User: The target is a thioredoxin from Actinomycetota, a small disulfide-reducing protein.

Its sequence is: MREITDETFEAEVLQADKPVVIDFWAPWCGPCKAVEPVLADLAEQHAGRVEFTKLNIDENPIVASRYGVLAIPTAILFEGGEARETVVGARNRSHYERAWADWLSPLQPSR

The starting design, a 76-residue helical minibinder, is: NPTGISEEENRRHFEEAMRFARLLARAMGLSQEVLRRYERMLRRNADDPLFVREQAETSRHRYRAARARLRAAAAQ

Computed backbone of the complex, before any changes:
Amino acid sequence: MREITDETFEAEVLQADKPVVIDFWAPWCGPCKAVEPVLADLAEQHAGRVEFTKLNIDENPIVASRYGVLAIPTAILFEGGEARETVVGARNRSHYERAWADWLSPLQPSR
Amino acid sequence: NPTGISEEENRRHFEEAMRFARLLARAMGLSQEVLRRYERMLRRNADDPLFVREQAETSRHRYRAARARLRAAAAQ
């Protein structure tokens, strides 16, 4: 997964043409490492529809602070320049799929 | 008790996670709404003692890292 930094966040996430997930992590975080393969599988399954990225909070404190990231791992889906859905903690694949269903699925009819 | 974590230990881990979350939020200038959402999330998962212990450990580490950065900045 591609790295996002405090310096690239605006251009690569807020101004992106499609949804972007950021996985907030740190090298010392064991659960963060357990989540990475789960998110990588989702990234492959939804390539071209949603981009999956990561941000090291030790090196990039500004974005983490702006979006109130208190605990890691935390994954936030951004779309249209806004944070849409946040998942806190290490979760299984289904949890991420349910949280982000509106963006991971093909176009859905309005309800 | 398949986890080996007693109810009292789980309560201590929960309290530790919240203690460091409050300290971290203060250090980062985050709102009470962010803290309330974190506490709600932690309470919803309080029956998973391994998850709660993990939150205590990561919150503590993160707060200590943030505090060290703030202290270094203030010393300049």
């Amino acid at each position: 997964m591609r790295e996002i930094t405090d310096e690239t966040f605006e251009a690569e996430v807020l101004q992106a043409d499609k949804p972007v997930v950021i996985d907030f992590w740190a090298p010392w975080c064991g659960p963060c490492k357990a989540v990475e393969p789960v998110l990588a599988d989702l990234a492959e399954q939804h390539a071209g529809r949603v981009e999956f990225t990561k941000l090291n909070i030790d090196e990039n404190p500004i974005v983490a602070s702006r979006y109130g990231v208190l605990a890691i791992p935390t994954a936030i889906l951004f779309e249209g320049g806004e944070a849409r859905e946040t998942v806190v903690g290490a979760r299984n694949r289904s949890h991420y799929e349910r949280a982000w269903a509106d963006w991971l699925s093909p176009l859905q009819p309005s309800r | 008790n398949p986890t080996g974590i007693s109810e009292e230990e789980n309560r201590r881990h929960f309290e530790e996670a919240m203690r460091f979350a409050r300290l971290l939020a203060r250090a980062m200038g985050l709102s009470q709404e962010v803290l309330r959402r974190y506490e709600r999330m932690l309470r919803r998962n309080a029956d998973d003692p391994l998850f709660v212990r993990e939150q205590a450990e990561t919150s503590r580490h993160r707060y200590r890292a943030a505090r060290a950065r703030l202290r270094a900045a203030a010393a300049q």

What is the site like?

Reply: It is mostly loops, taking in the target's Trp28 and Pro31, Ile57 and Asp58, and the stretches from Gly68 to Pro73 and Val88 to Arg91. All structures and effects on binding here are computed, not measured.

User: What does A65R do in the binder's third helix?

Reply: It gives a better predicted binder, which becomes the incumbent, the best design so far and the base for the next mutation. Ala65 has no stable partner, whereas arginine lies against target Trp28 and forms a salt bridge with Asp58. That apparently outweighs losing binder His61's hydrogen bond to Trp28.

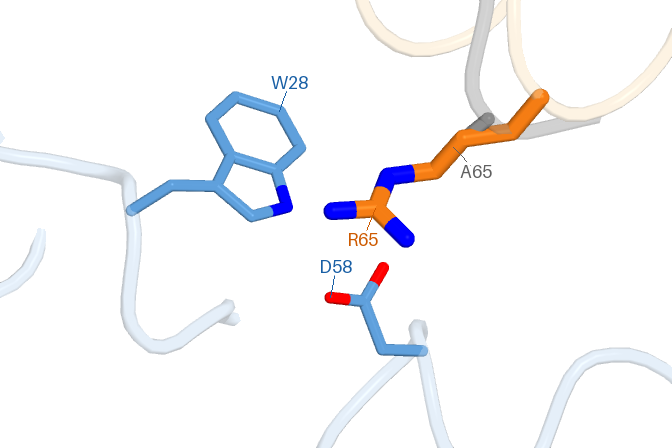
A65R, with the old side chain gray, the new one orange, and target Trp28 and Asp58 blue. Throughout, dashed lines are the polar contacts of just the one model drawn; the description keeps to bonds found in a majority of the models.

User: And E54K, on the same helix?

Reply: That is a far poorer predicted binder, so the incumbent stays. Glu54 rests against target Pro31, but with lysine the binder cannot be placed reliably. The charge reversal may be responsible.

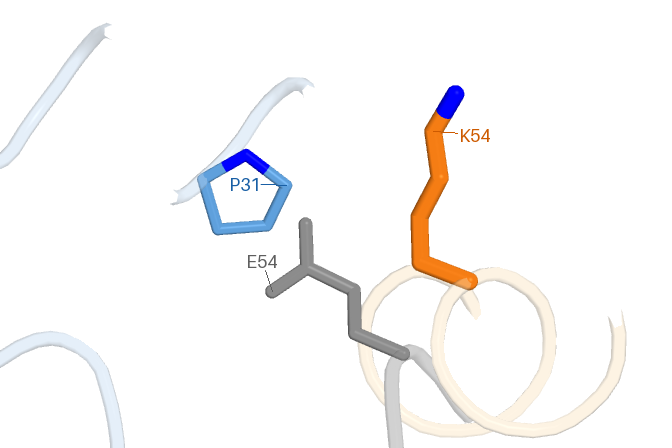
E54K beside target Pro31.

User: What about F51L, a turn earlier?

Reply: Predicted binding is about the same, and Phe51 is kept. Leucine retains the contact with target Gly89 and adds Arg91, while binder Leu30 loses target Gly68 and Leu70. A smaller hydrophobic side chain seems adequate here.

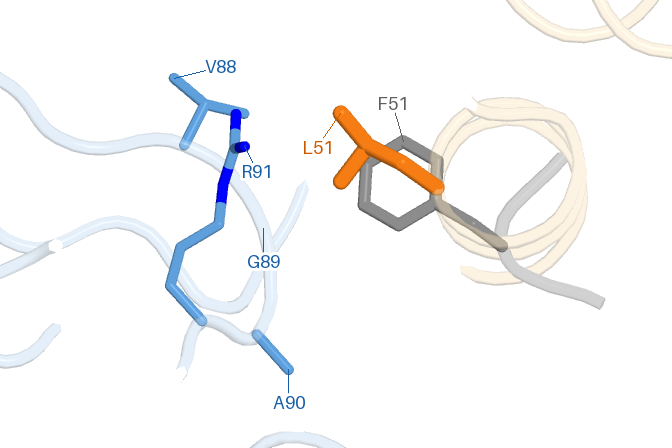
F51L with target Val88 through Arg91.

User: How does R65M compare?

Reply: It is a comparable predicted binder, so Arg65 remains. Methionine only grazes target Trp28 and Asp58 and cannot form the salt bridge, suggesting that length matters more here than charge.

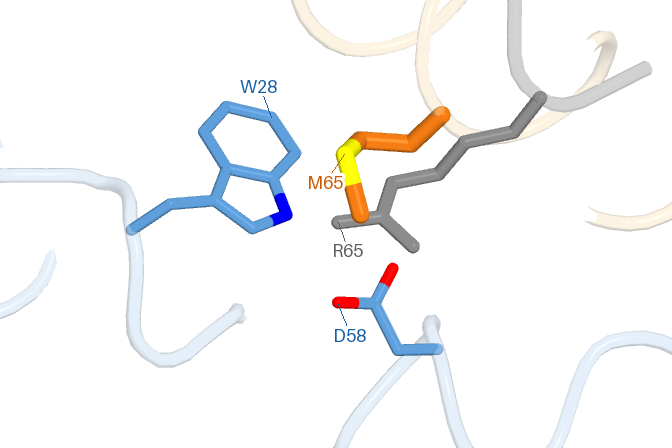
R65M near target Trp28 and Asp58.

User: What happens with M41I, in the second helix?

Reply: The design is a better predicted binder and takes over as incumbent. Both side chains meet target Val88, so the contacts alone do not explain it. The stiffer, beta-branched isoleucine may fit that strand more snugly.

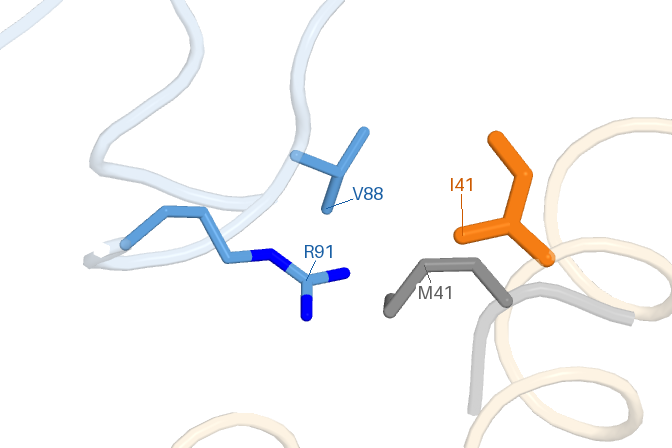
M41I with target Val88 and Arg91.

User: And I41L at that position?

Reply: Leucine makes a poorer predicted binder, and Ile41 stays. The contact with target Val88 persists, and since these side chains are isomers, shape is the likely difference.

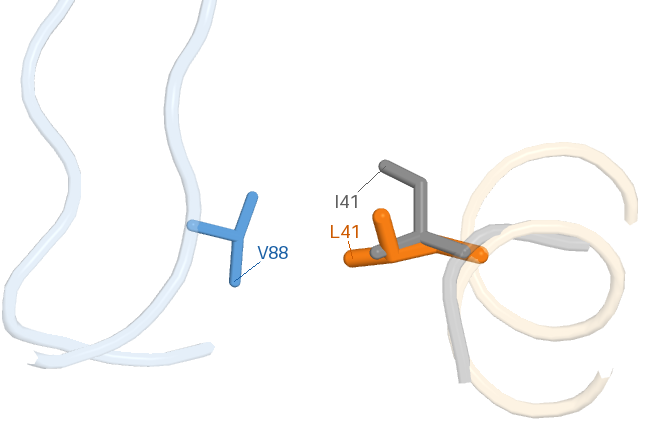
I41L beside target Val88.

User: What does E54K do on this incumbent?

Reply: Again the result is a far poorer predicted binder, and it is dropped. Glu54 here touches target Pro31 and hydrogen-bonds to the Ala90 backbone. Lysine's side chain cannot accept a hydrogen bond, which may contribute to the lack of a dependable modelled complex.

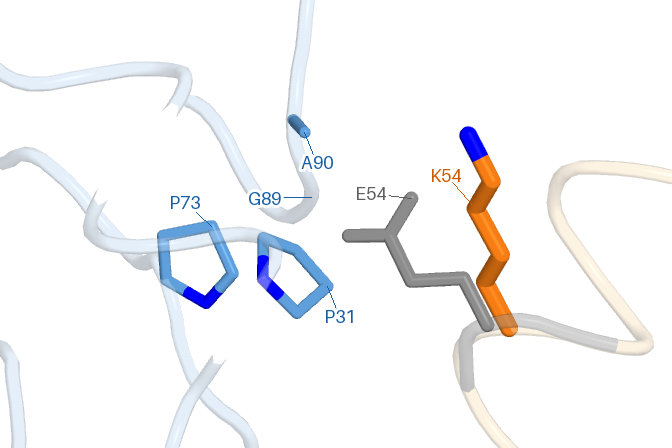
E54K among target Pro31, Pro73, Gly89 and Ala90.

User: What about its neighbour, with Q55E?

Reply: This design is a far poorer predicted binder, so Gln55 stays. Glutamine only brushes target Ala71, Val88 and Gly89, yet glutamate leaves the binder's placement uncertain. Burying a charge beside those nonpolar residues is plausibly costly.

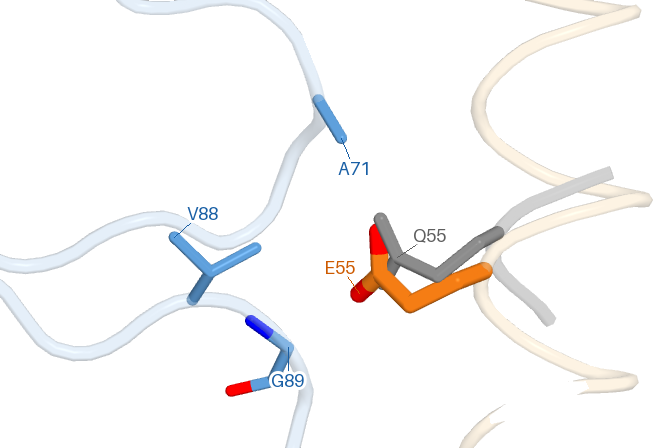
Q55E with target Ala71, Val88 and Gly89.

User: And Q55N?

Reply: It yields a poorer predicted binder and is set aside. The shorter amide still skims target Ala71 and Val88 but no longer Gly89. New hydrogen bonds, from binder Ser59 and Arg69 to the backbones of target Leu70 and Asp58 respectively, do not appear to compensate.

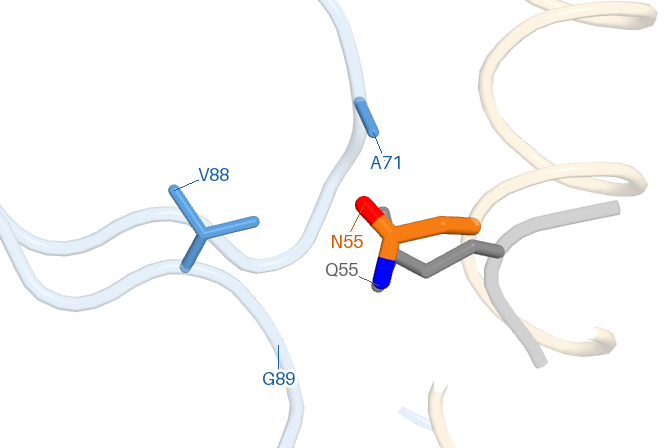
Q55N near target Ala71, Val88 and Gly89.

User: How does L24F fare, in the first helix?

Reply: A far poorer predicted binder results, and the incumbent holds. Both residues touch target Leu70, but the binder shifts, perhaps to accommodate the ring. Despite new contacts elsewhere, binder Glu54 and Thr58 lose their hydrogen bonds to the backbones of target Ala90 and Ile72.

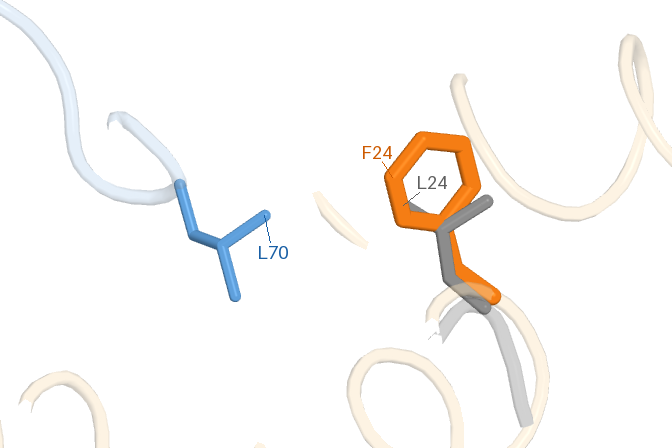
L24F at target Leu70, with the old binder laid onto the new pose.

User: What does Q55T do?

Reply: Threonine gives a poorer predicted binder and is not kept. It stays lightly in touch with target Ala71 and Val88 but not Gly89, and binder Glu54 loses its bond to target Ala90. As with asparagine, shorter reach may be the problem.

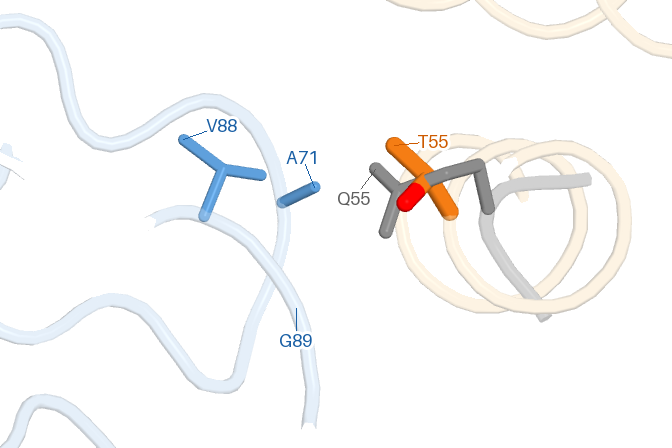
Q55T beside target Ala71, Val88 and Gly89.

User: And Y38W, in the second helix?

Reply: The design is a poorer predicted binder, so Tyr38 remains. Either ring lies against target Leu70, and binder Arg65 and Arg69 even gain contacts with target Asp58. The contacts leave this result unexplained.

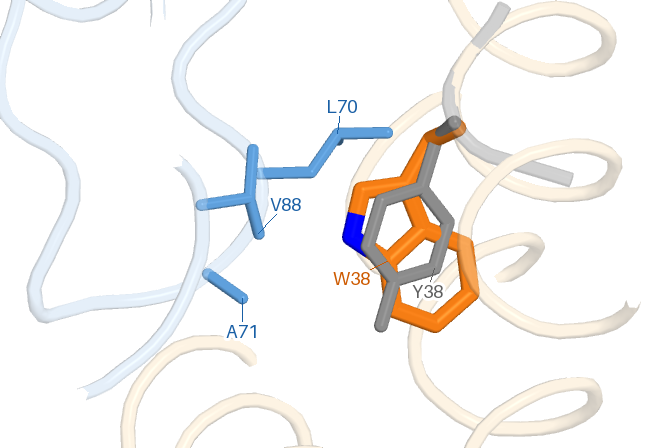
Y38W with target Leu70, Ala71 and Val88.

User: What about F51S?

Reply: It makes a far poorer predicted binder and is discarded. In this incumbent, Phe51 covers target Val88 and Arg91, while serine offers just a hydrogen bond to Arg91. The lost nonpolar surface is the probable cost.

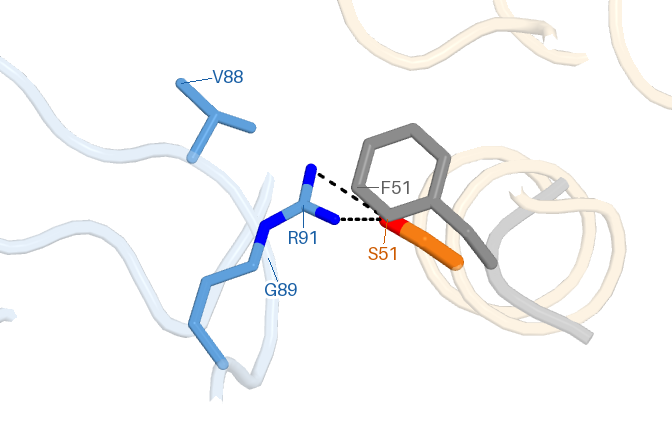
F51S near target Val88, Gly89 and Arg91.

User: And F51Q?

Reply: This too is a far poorer predicted binder, leaving Phe51 in place. Glutamine touches target Arg91 and hydrogen-bonds to the Ala90 backbone, but gives up Val88. Given that leucine is tolerated, the position seems to need hydrophobicity more than a ring.

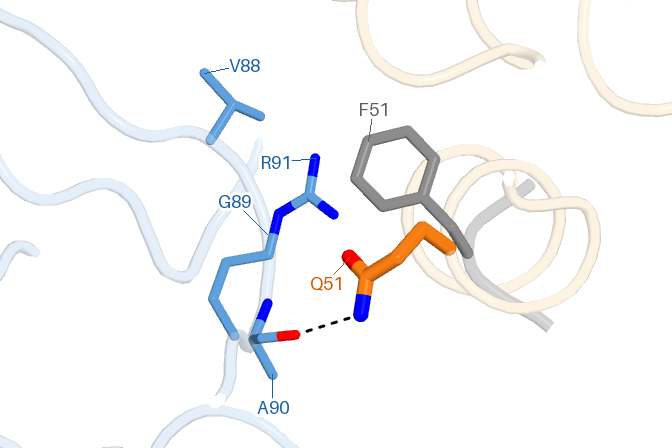
F51Q with target Val88 through Arg91.

User: How does I41W compare?

Reply: Tryptophan produces a far poorer predicted binder, so Ile41 stays. It reaches beyond target Val88 to Ala71 and Gly89, but the binder moves, separating its Phe51 from target Arg91 and breaking its Glu54 bond to Ala90. The indole is probably too bulky.

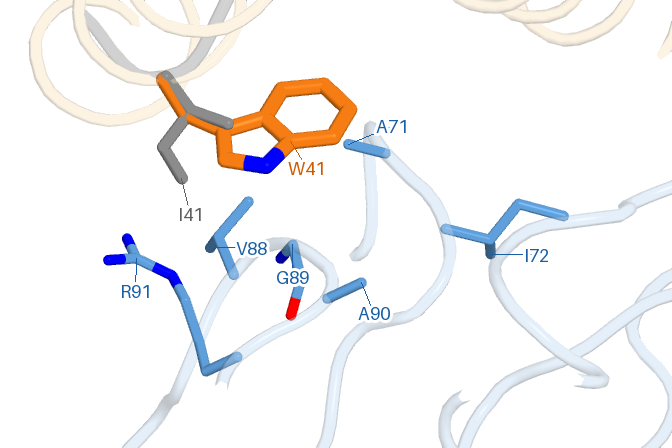
I41W near target Ala71, Val88 and Gly89, with the old binder laid onto the new pose.

User: What happens with L24Q?

Reply: It is a better predicted binder and the new incumbent. Glutamine keeps leucine's contact with target Leu70 and adds a hydrogen bond to its backbone, to which binder Ser59 now also bonds. A slim side chain with a polar tip seems to suit a loop that exposes both a hydrophobic side chain and its backbone.

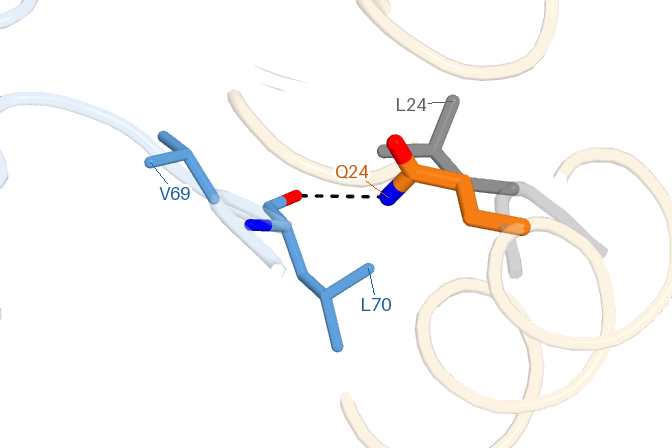
L24Q beside target Val69 and Leu70.

User: And R62A, in the third helix?

Reply: The mutation gives a better predicted binder and is carried forward. Arg62 touches target Ile57 and hydrogen-bonds to the Val69 backbone, whereas alanine sits against Trp28. Confining a large charged side chain here may cost more than its contacts return.

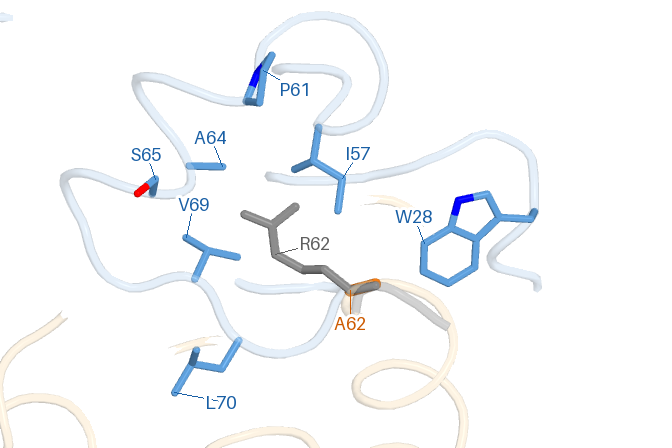
R62A among target residues including Trp28, Ile57 and Val69.

User: What does S59K do, a turn earlier?

Reply: That design is a far poorer predicted binder, so Ser59 stays. Serine hydrogen-bonds to the backbone of target Leu70, while lysine leaves no trustworthy arrangement of the complex. There may be no room for a long, charged side chain.

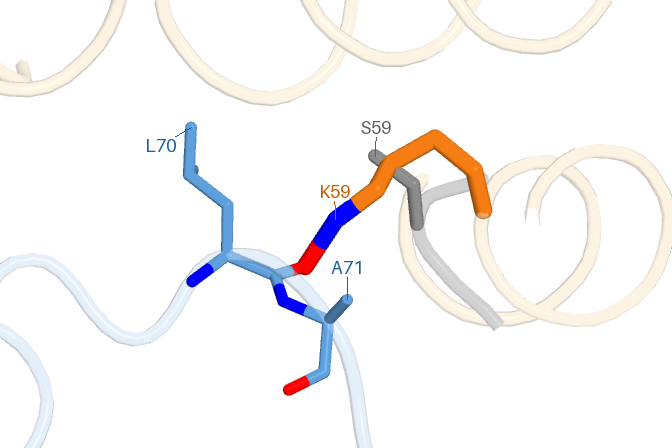
S59K with target Leu70 and Ala71.

User: Which design comes out best overall?

Reply: The one carrying A65R, M41I, L24Q and R62A. It is a far better predicted binder than the start, with a confidently modelled interface.

Its sequence is: NPTGISEEENRRHFEEAMRFARLQARAMGLSQEVLRRYERILRRNADDPLFVREQAETSRHAYRRARARLRAAAAQ

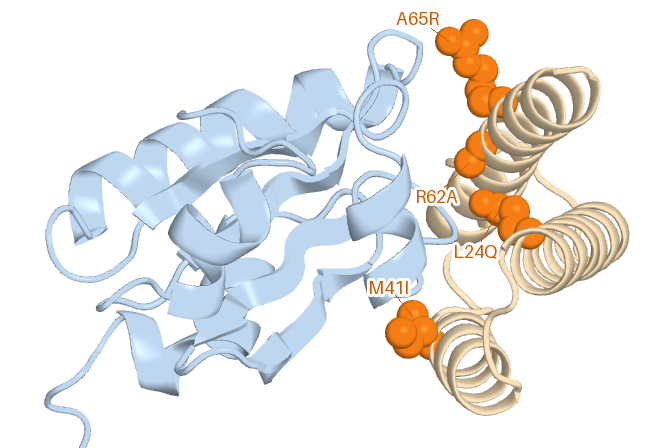
The final complex, with the target pale blue, the binder pale orange, and side chains that differ from the start as orange spheres.

User: So what does this target want from a binder?

Reply: The predictions favor well-fitted hydrophobic side chains along the target's Val88 to Arg91: isoleucine at binder position 41, and phenylalanine or leucine at 51. They also favor hydrogen bonds to the target's loop backbone, from binder Gln24 and Ser59 to Leu70 and from Glu54 to Ala90. Beside target Trp28, they prefer a small residue at 62 and a long one at 65. Binder Tyr38 and Gln55 outperform their tested replacements.

They disfavor larger ring-bearing replacements at 24, 38 and 41, polar residues at 51, lysine at 54 or 59, and a shorter or acidic side chain at 55.